Designing a nanobody against a DUF4232 domain

An exposed stretch of β-structure poses a double chemical problem. Its nonpolar side chains favor burial, but its backbone amides and carbonyls need new hydrogen-bond partners if a binder displaces their water. The site on this DUF4232 domain-containing protein from Microbacteriaceae has both features, with aspartates around its margins. All structures here are models, and every gain, loss or lack of change is estimated by computation rather than measured.

Target: MAAVTGSRAARLDAAAENARANGHTLGSVPDPDVPVTPPPTIAPAAAEPAADWCTPDQAALLLGDSDAAMGHRTLSIQAMNFTDSPCTLSGYPDLAFADESGSALDVTLVPGGTFMTTDEGPVPIVVPAGGYAIARLGWGAMATADVPTTYTLYAALYPGLVRGSWPSTLDIVAGGEVSVTAWSLTDASPDPQP

Starting nanobody: QVQLQESGGGLVQAGGSLRLSCAASGSILDFQLMGWYRQAPGKQRELVAVIYFGRTFYADSVKGRFTISRDNAKNTVYLQMDSLRPEDTAVYYCNAIPYFRTSDQYWGQGTQVTVSS

Modelled complex:
């Protein structure tokens, strides 16, 4: 039985604590009379997925390594196939962002690489059993006190799936732009070292 | 820094049960994923079970016999192993993956499970 609602509430509480630890002031408890408009739980899909595409029962999304240089940020995300069977990913991860209150941020997602990332394009890839695929986000750091920033990342393997949510204090702002690369096997993180 | 400490391994007869525990301690205790892997002599380390946002994944060889669970308040993951078979003999390793740090995955030192026929 999935405990998605309980896990989501706990992740939102962790995001608020992370913001405090990073020197940000927690916003007031949201006014219950002001509506919170979260990102949609499922983004519309342009096409039906093929039968061999990875499902949420086969692959988990993980927030991977982050990096920063010259005012630019990156974040990798991994789709880790925990099953004994390969599955296919194609295209780009589905992403959305929310502010401290939980309301959706107006962020433009742009397919492609940056000077810190490489986009190999949305071609089908086969994620091996026990293996993983990577996509990378890239954005320019621009934080002002007057522009809301990201406190929650929503993601799914591709549009049409139920998005998971991750507490994530990121300097991605309302009106901002985030580059995203397609799923790839060649943009590997280092293997875990025992 | 994070330390993972496994416990509960040992020698058991086929058909028996063991419960493994892995407690996390340290400065980072908010993990997006916790799990168990095992390695038998002469074989590669293989996935046993993973718990991720209320979902569980199991290797086919252990489905129906093993149950993973997690106590977030104690930062502890458990593996209940029932109907044990000699082929389950291995060193079992706990794994945890924090947010934003897949290259910083944490592993325990392992606990030996031996299933005698």
């Amino acid at each position: 039985m999935a405990a998605v609602t309980g896990s989501r509430a706990a992740r939102l509480d962790a995001a608020a604590e992370n913001a405090r630890a990073n020197g940000h002031t927690l916003g007031s408890v949201p006014d219950p009379d002001v509506p919170v408009t979260p990102p949609p739980t499922i983004a519309p899909a342009a096409a039906e997925p093929a039968a061999d595409w990875c499902t949420p029962d086969q692959a988990a999304l993980l927030l991977g390594d982050s990096d920063a240089a010259m005012g630019h940020r990156t974040l990798s995300i991994q789709a880790m196939n925990f099953t004994d069977s390969p599955c296919t990913l194609s295209g780009y991860p589905d992403l959305a962002f929310a502010d401290e209150s939980g309301s959706a941020l107006d962020v433009t997602l742009v397919p492609g690489g940056t000077f810190m990332t490489t986009d190999e394009g949305p071609v089908p890839i086969v994620v091996p059993a026990g293996g993983y695929a990577i996509a990378r986000l890239g954005w320019g750091a621009m934080a002002t006190a007057d522009v809301p920033t990201t406190y929650t990342l929503y993601a799914a393997l591709y549009p049409g799936l139920v998005r998971g949510s991750w507490p994530s204090t990121l300097d991605i702002v309302a009106g901002g732009e985030v580059s995203v690369t397609a799923w790839s096997l060649t943009d590997a993180s280092p293997d875990p070292q025992p | 820094q994070v330390q993972l400490q496994e416990s509960g391994g040992g020698l058991v007869q086929a058909g028996g049960s063991l419960r493994l525990s892995c407690a996390a301690s340290g400065s980072i205790l908010d993990f997006q994923l916790m799990g168990w892997y095992r390695q038998a002599p002469g074989k590669q380390r293989e996935l046993v079970a993973v718990i991720y946002f209320g979902r569980t994944f199991y290797a086919d060889s252990v489905k129906g016999r093993f149950t993973i669970s997690r106590d977030n308040a104690k930062n502890t993951v458990y593996l209940q192993m029932d109907s044990l078979r000699p082929e389950d003999t291995a060193v079992y390793y706990c794994n945890a993956i924090p947010y934003f740090r897949t290259s910083d995955q944490y592993w325990g030192q392992g606990t030996q499970v031996t299933v005698s026929s």

Residues are numbered sequentially along each chain, without an antibody numbering scheme. In the starting model, the binder's Q32, Y52 and F100 hydrogen-bond to the backbone of the target strand carrying L61 and L63. Binder residues L33, L47, V50 and F57 gather around the target's F82, while F53 and Y99 rest against its W166. Each mutant is made from, and compared with, the baseline: the best design up to that point.

1. F53N/F57P, both in CDR2, ranks better than the starting design and becomes the baseline. N53 keeps the contact that phenylalanine made with the target's W166 and adds G164. P57 stays against target F82 but leaves A60. Elsewhere, the binder's Y52 gains a hydrogen bond to the backbone of target A59. A smaller side chain and a stiffer loop may help CDR2 settle, though this mutant cannot apportion the credit.

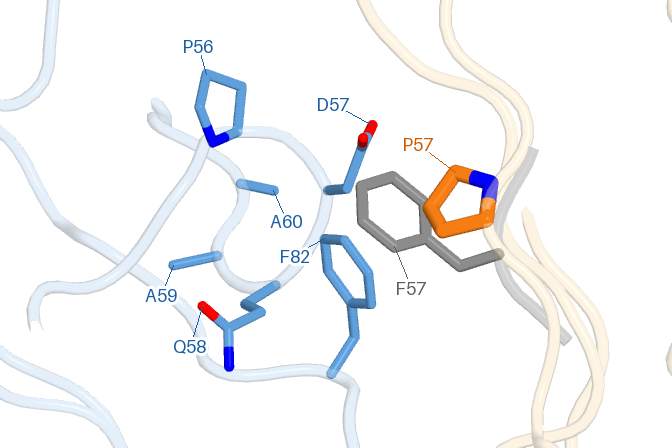
F57P beside target residues D57, A60 and F82, with the old side chain in gray, the new one in orange and the target's residues in blue. Throughout, dashed lines are the polar contacts of just the one model drawn; the text goes by what most predictions agree on, which may be fewer bonds.

2. N53F/T102V is a poorer predicted binder and is dropped. F53 touches the target's W166 but not G164. In CDR3, V102 keeps threonine's contacts with target G64 and Q78 and its backbone hydrogen bond to D65, but loses L62. The binder's Q32 and Y99 also lose packing against L63 and P167, respectively. Either substitution could be responsible.

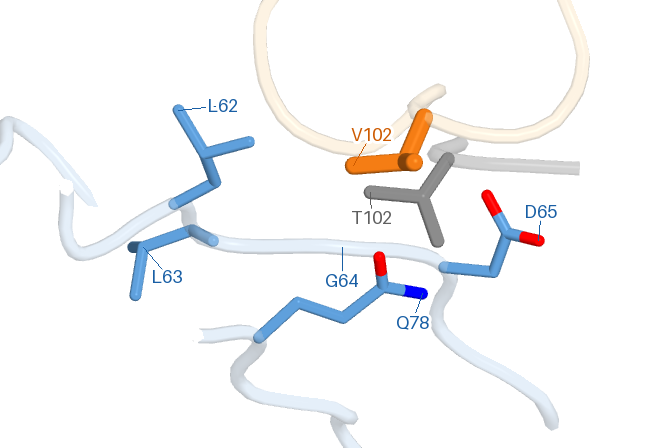
T102V with target residues L62, G64, D65 and Q78.

3. With Y52W, predicted binding is far weaker, and the baseline stands. This CDR2 tyrosine packs against the target's A60 and hydrogen-bonds to the backbone of P56 and A59. Tryptophan is bulkier and has no hydroxyl, so it probably cannot reproduce that arrangement. The model finds no reliable placement for the mutant.

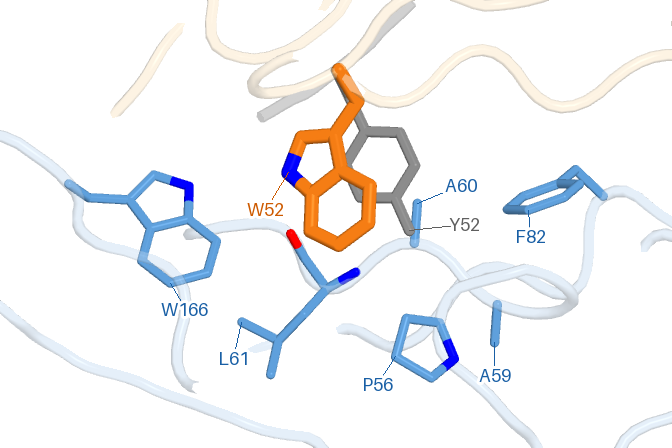
Y52W laid onto the earlier design's pose, near target residues P56, A59 and A60.

4. N53F alone ranks far worse and is discarded. The contact with target G164 again disappears while W166 remains, and the binder shifts on the target. This isolates position 53, suggesting that compact, polar asparagine suits the spot beside W166 better than another aromatic ring. It also makes N53F the likely liability in mutant 2, although the contacts do not explain why that pair suffers less.

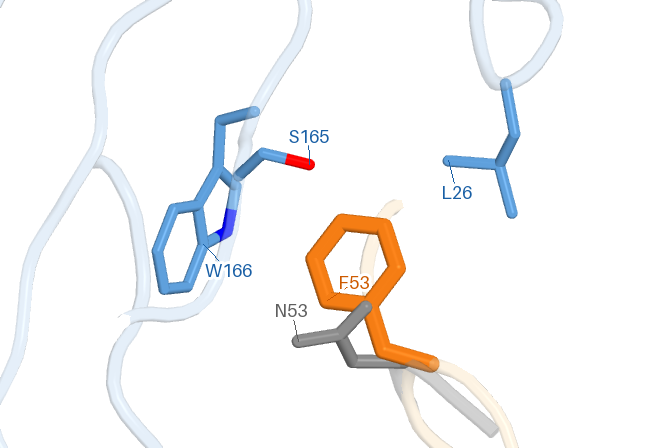
N53F near target residues S165 and W166, with the old binder laid onto the new pose.

5. The predicted effect of R55M in CDR2 is roughly neutral, so the baseline keeps arginine. Both side chains lie against the target's P56. Arginine's hydrocarbon stem and methionine can offer similar surfaces to a proline ring, and the positive charge seems to add little here.

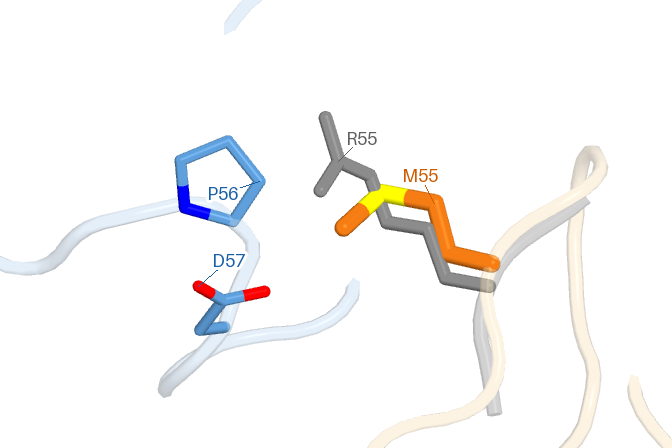
R55M beside target residues P56 and D57.

6. I97V, in CDR3, is a better predicted binder and is carried forward. Isoleucine only grazes the target's L62, whereas valine packs against M80, as the binder's L33 now does too. The gain comes despite losing Y99's contact with target P167 and T102's backbone hydrogen bond to target D65. Removing one carbon may let the binder seat more closely over the methionine.

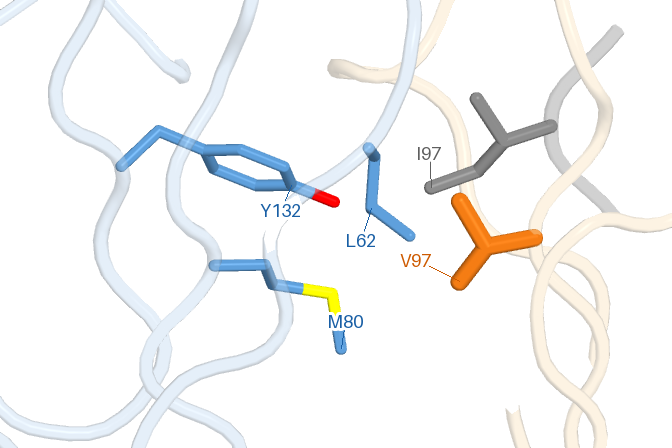
I97V with target residues L62, M80 and Y132.

7. T102A ranks better, and the baseline takes the alanine. Threonine packs against the target's L62, hydrogen-bonds to Q78 and uses its backbone to bond to Y132. Alanine gives up those bonds and simply packs against L62 and Q78. A buried polar group must repay the cost of shedding water, and a methyl group may be the easier fit here.

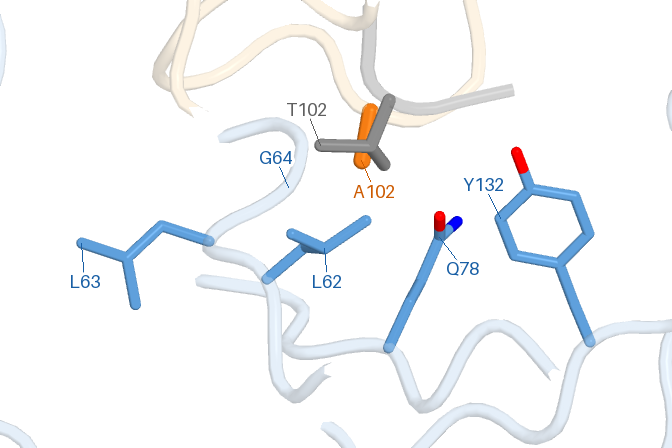
T102A with target residues L62, Q78 and Y132.

8. V97I is far less likely to bind, by the model, so valine stays. Isoleucine again loses the target's M80 and only brushes L62, and the pose moves. The binder's Y37 loses its hydrogen bond to the backbone of target F82, Y52 leaves that residue's side chain, and F100 loses its backbone pairing with target L63. New contacts with target P167 and S168 do not compensate. Together with mutant 6, this suggests that one extra carbon at position 97 can unseat distant parts of the interface.

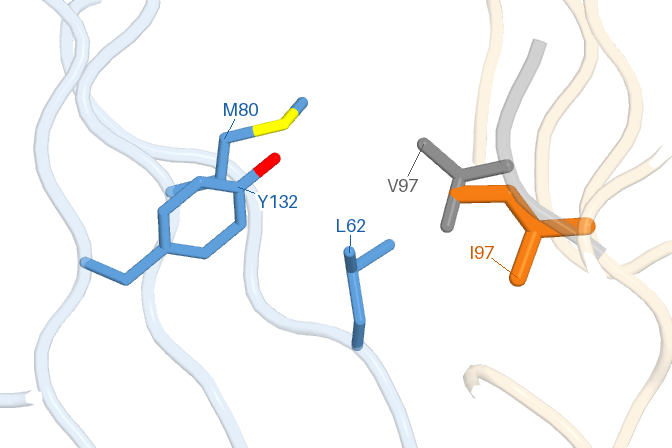
V97I with target residues L62, M80 and Y132.

9. For L33F/F100M, predicted binding is stronger, and the pair enters the baseline. In CDR1, leucine touches the target's L62 and M80, while phenylalanine also reaches A60 and F82, spanning the nonpolar patch. In CDR3, M100 keeps the packing and backbone pairing with target L63 and adds L75. The pose shifts: the binder's Y99 gains contact with L63 and a hydrogen bond to the backbone of P167, and A102 pairs its backbone with L63. Either substitution, or both, may drive the gain.

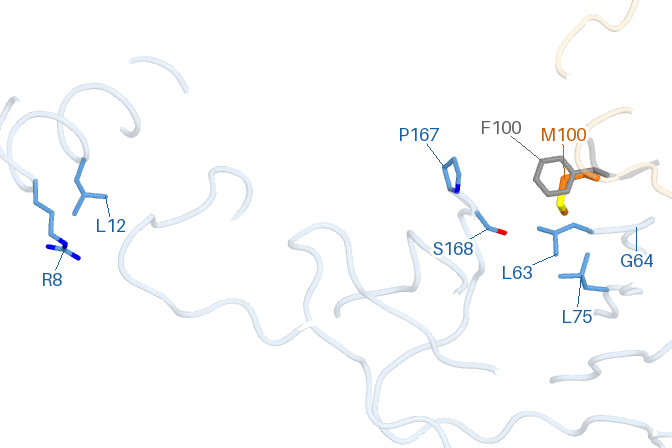
F100M among target residues L63, L75, P167 and S168.

10. M100T has a negative predicted effect and is not kept. Threonine loses methionine's packing against the target's L63 and L75, along with the backbone pairing, and only skims G64 and D65. Hydrogen bonds from the binder's L47 to target D84 and from Y99 to target P167 also disappear. A polar side chain that branches close to the backbone may sit awkwardly here.

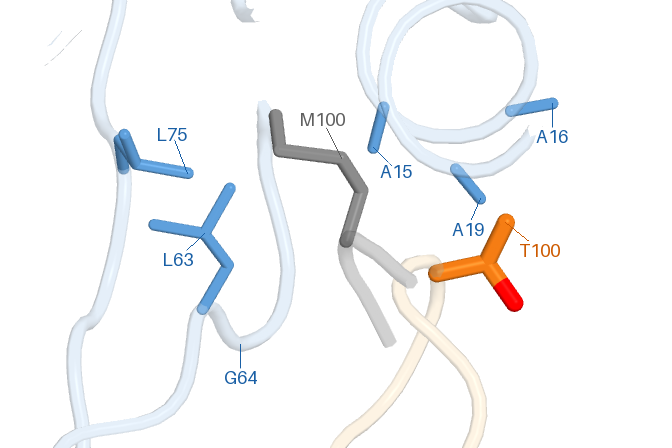
M100T near target residues L63, G64 and L75.

11. M100G ranks about the same as the baseline, which retains methionine. Glycine makes only glancing contact with the target's L63, G64 and D65, so the contacts alone do not explain the tie. Methionine's packing appears dispensable, and threonine's penalty more likely reflects its own shape or polarity than the contacts it forfeits.

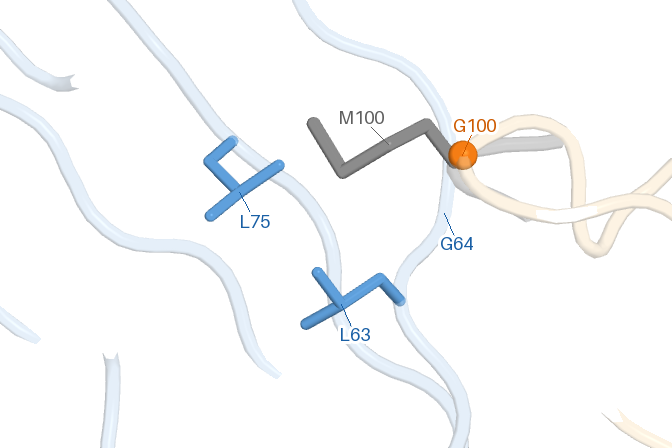
M100G near target residues L63, G64 and L75.

12. Y52L/Y99G is a much poorer predicted binder and is set aside. In the baseline, Y52 bonds to the target backbone at P56 and A59 and packs against A60 and F82. Y99 bonds to the backbone of target P167 and packs against L63 and W166. Neither replacement has a ring or a hydroxyl, and no dependable pose emerges. The damage cannot be divided between them.

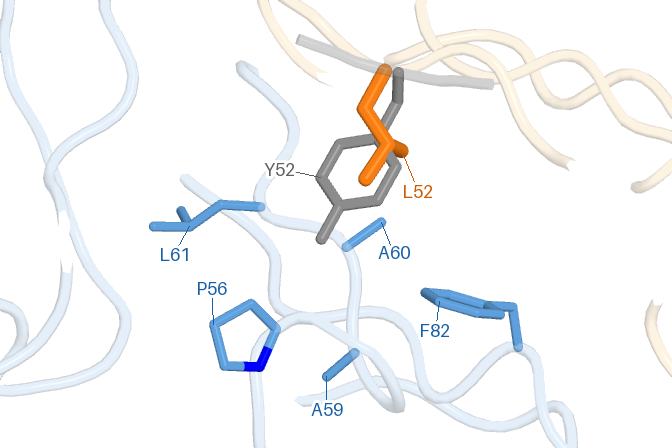
Y52L near target residues P56, A59, A60 and F82.

13. Y52F ranks far worse, leaving the baseline unchanged. The model cannot place this mutant with confidence, although it keeps the ring that lies against the target's A60 and F82. Only the hydroxyl is missing, which points to hydrogen bonding with the backbone of P56 and A59 as the feature that tryptophan and leucine also fail to supply.

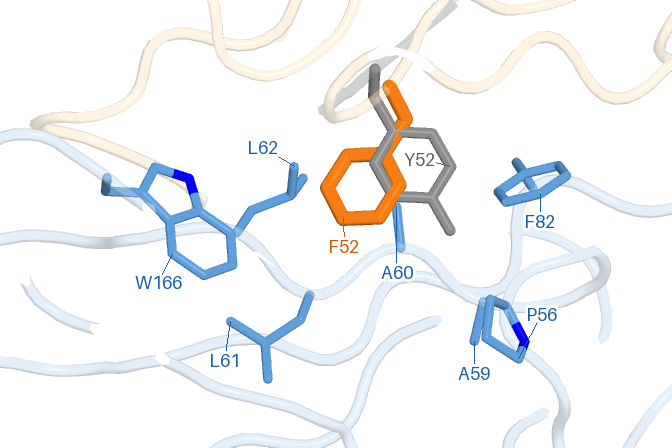
Y52F laid onto the earlier design's pose, near target residues P56, A59, A60 and F82.

14. The predicted effect of Q32R in CDR1 is strongly negative, and glutamine is retained. Q32 lies against the target's L62 and hydrogen-bonds to the backbone of L63. With arginine, the binder's position becomes uncertain. A longer, charged side chain may overshoot that backbone partner and be costly to bury beside leucines.

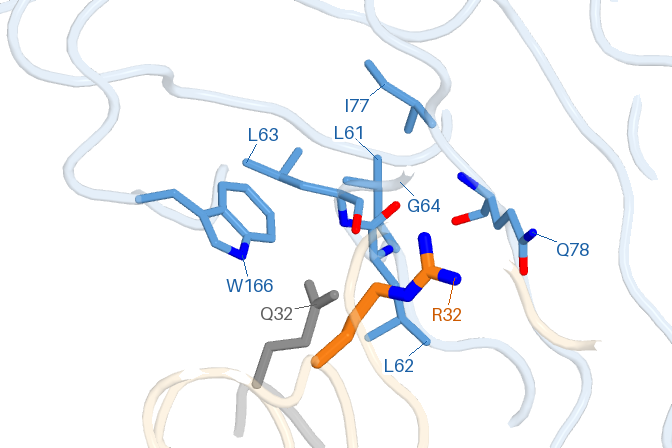
Q32R laid onto the earlier design's pose, near target residues L62, L63 and Q78.

15. Y52W/S103A is much less likely to bind, by the model, and is not adopted. S103, in CDR3, has only slight contact with the target's D65 and Q78, whereas Y52 holds the backbone of P56 and A59. Again there is no trustworthy pose. Y52W alone behaves this way in mutant 3, so it is the probable cause, and little can be concluded about S103A.

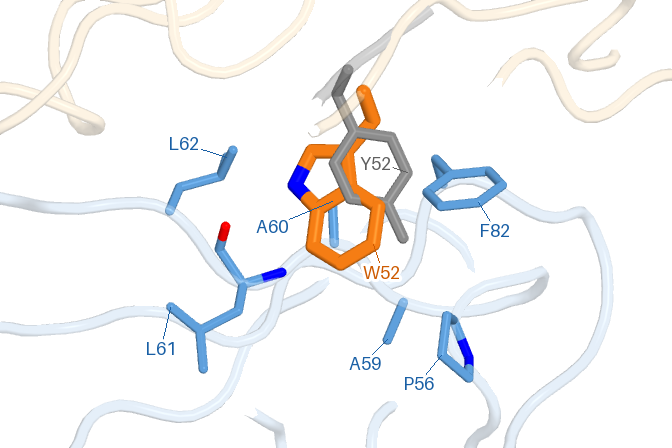
Y52W laid onto the earlier design's pose, near target residues P56, A59, A60 and F82.

The best design overall is mutant 9, which carries L33F/F53N/F57P/I97V/F100M/T102A relative to the start. It ranks far better than the starting nanobody, and its interface is predicted with confidence.

Final nanobody: QVQLQESGGGLVQAGGSLRLSCAASGSILDFQFMGWYRQAPGKQRELVAVIYNGRTPYADSVKGRFTISRDNAKNTVYLQMDSLRPEDTAVYYCNAVPYMRASDQYWGQGTQVTVSS

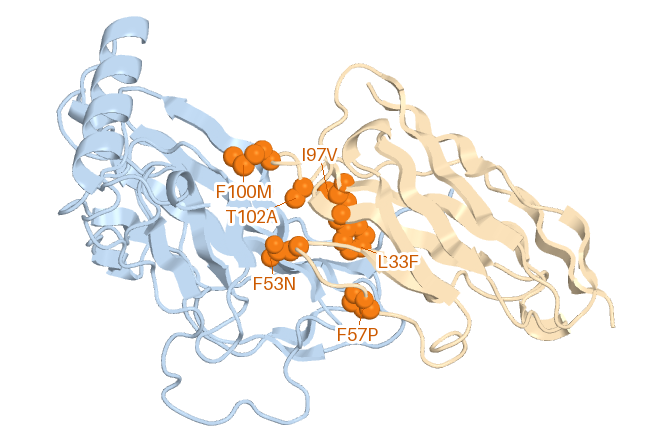
The final complex, with the target in pale blue, the binder in pale orange and the side chains that differ from the start as orange spheres.

For this target, the predictions favor closely fitted nonpolar cover over A60, L62, M80 and F82, surrounded by hydrogen bonds to the target's backbone. On the binder, F33 spans that patch, V97 meets M80, and L47, V50 and P57 gather around F82. The clearest polar preferences are tyrosine at 52, for the backbone of P56 and A59, and glutamine at 32, for that of L63. The binder's Y37 and Y99 add bonds to target F82 and P167, though neither is tested alone.

Compact side chains are favored at binder positions 53 (asparagine), 97 (valine) and 102 (alanine). Position 55 tolerates arginine or methionine, and position 100 methionine or glycine. The predictions argue against losing the hydroxyl at 52, and against arginine at 32, phenylalanine at 53, isoleucine at 97 and threonine at 100.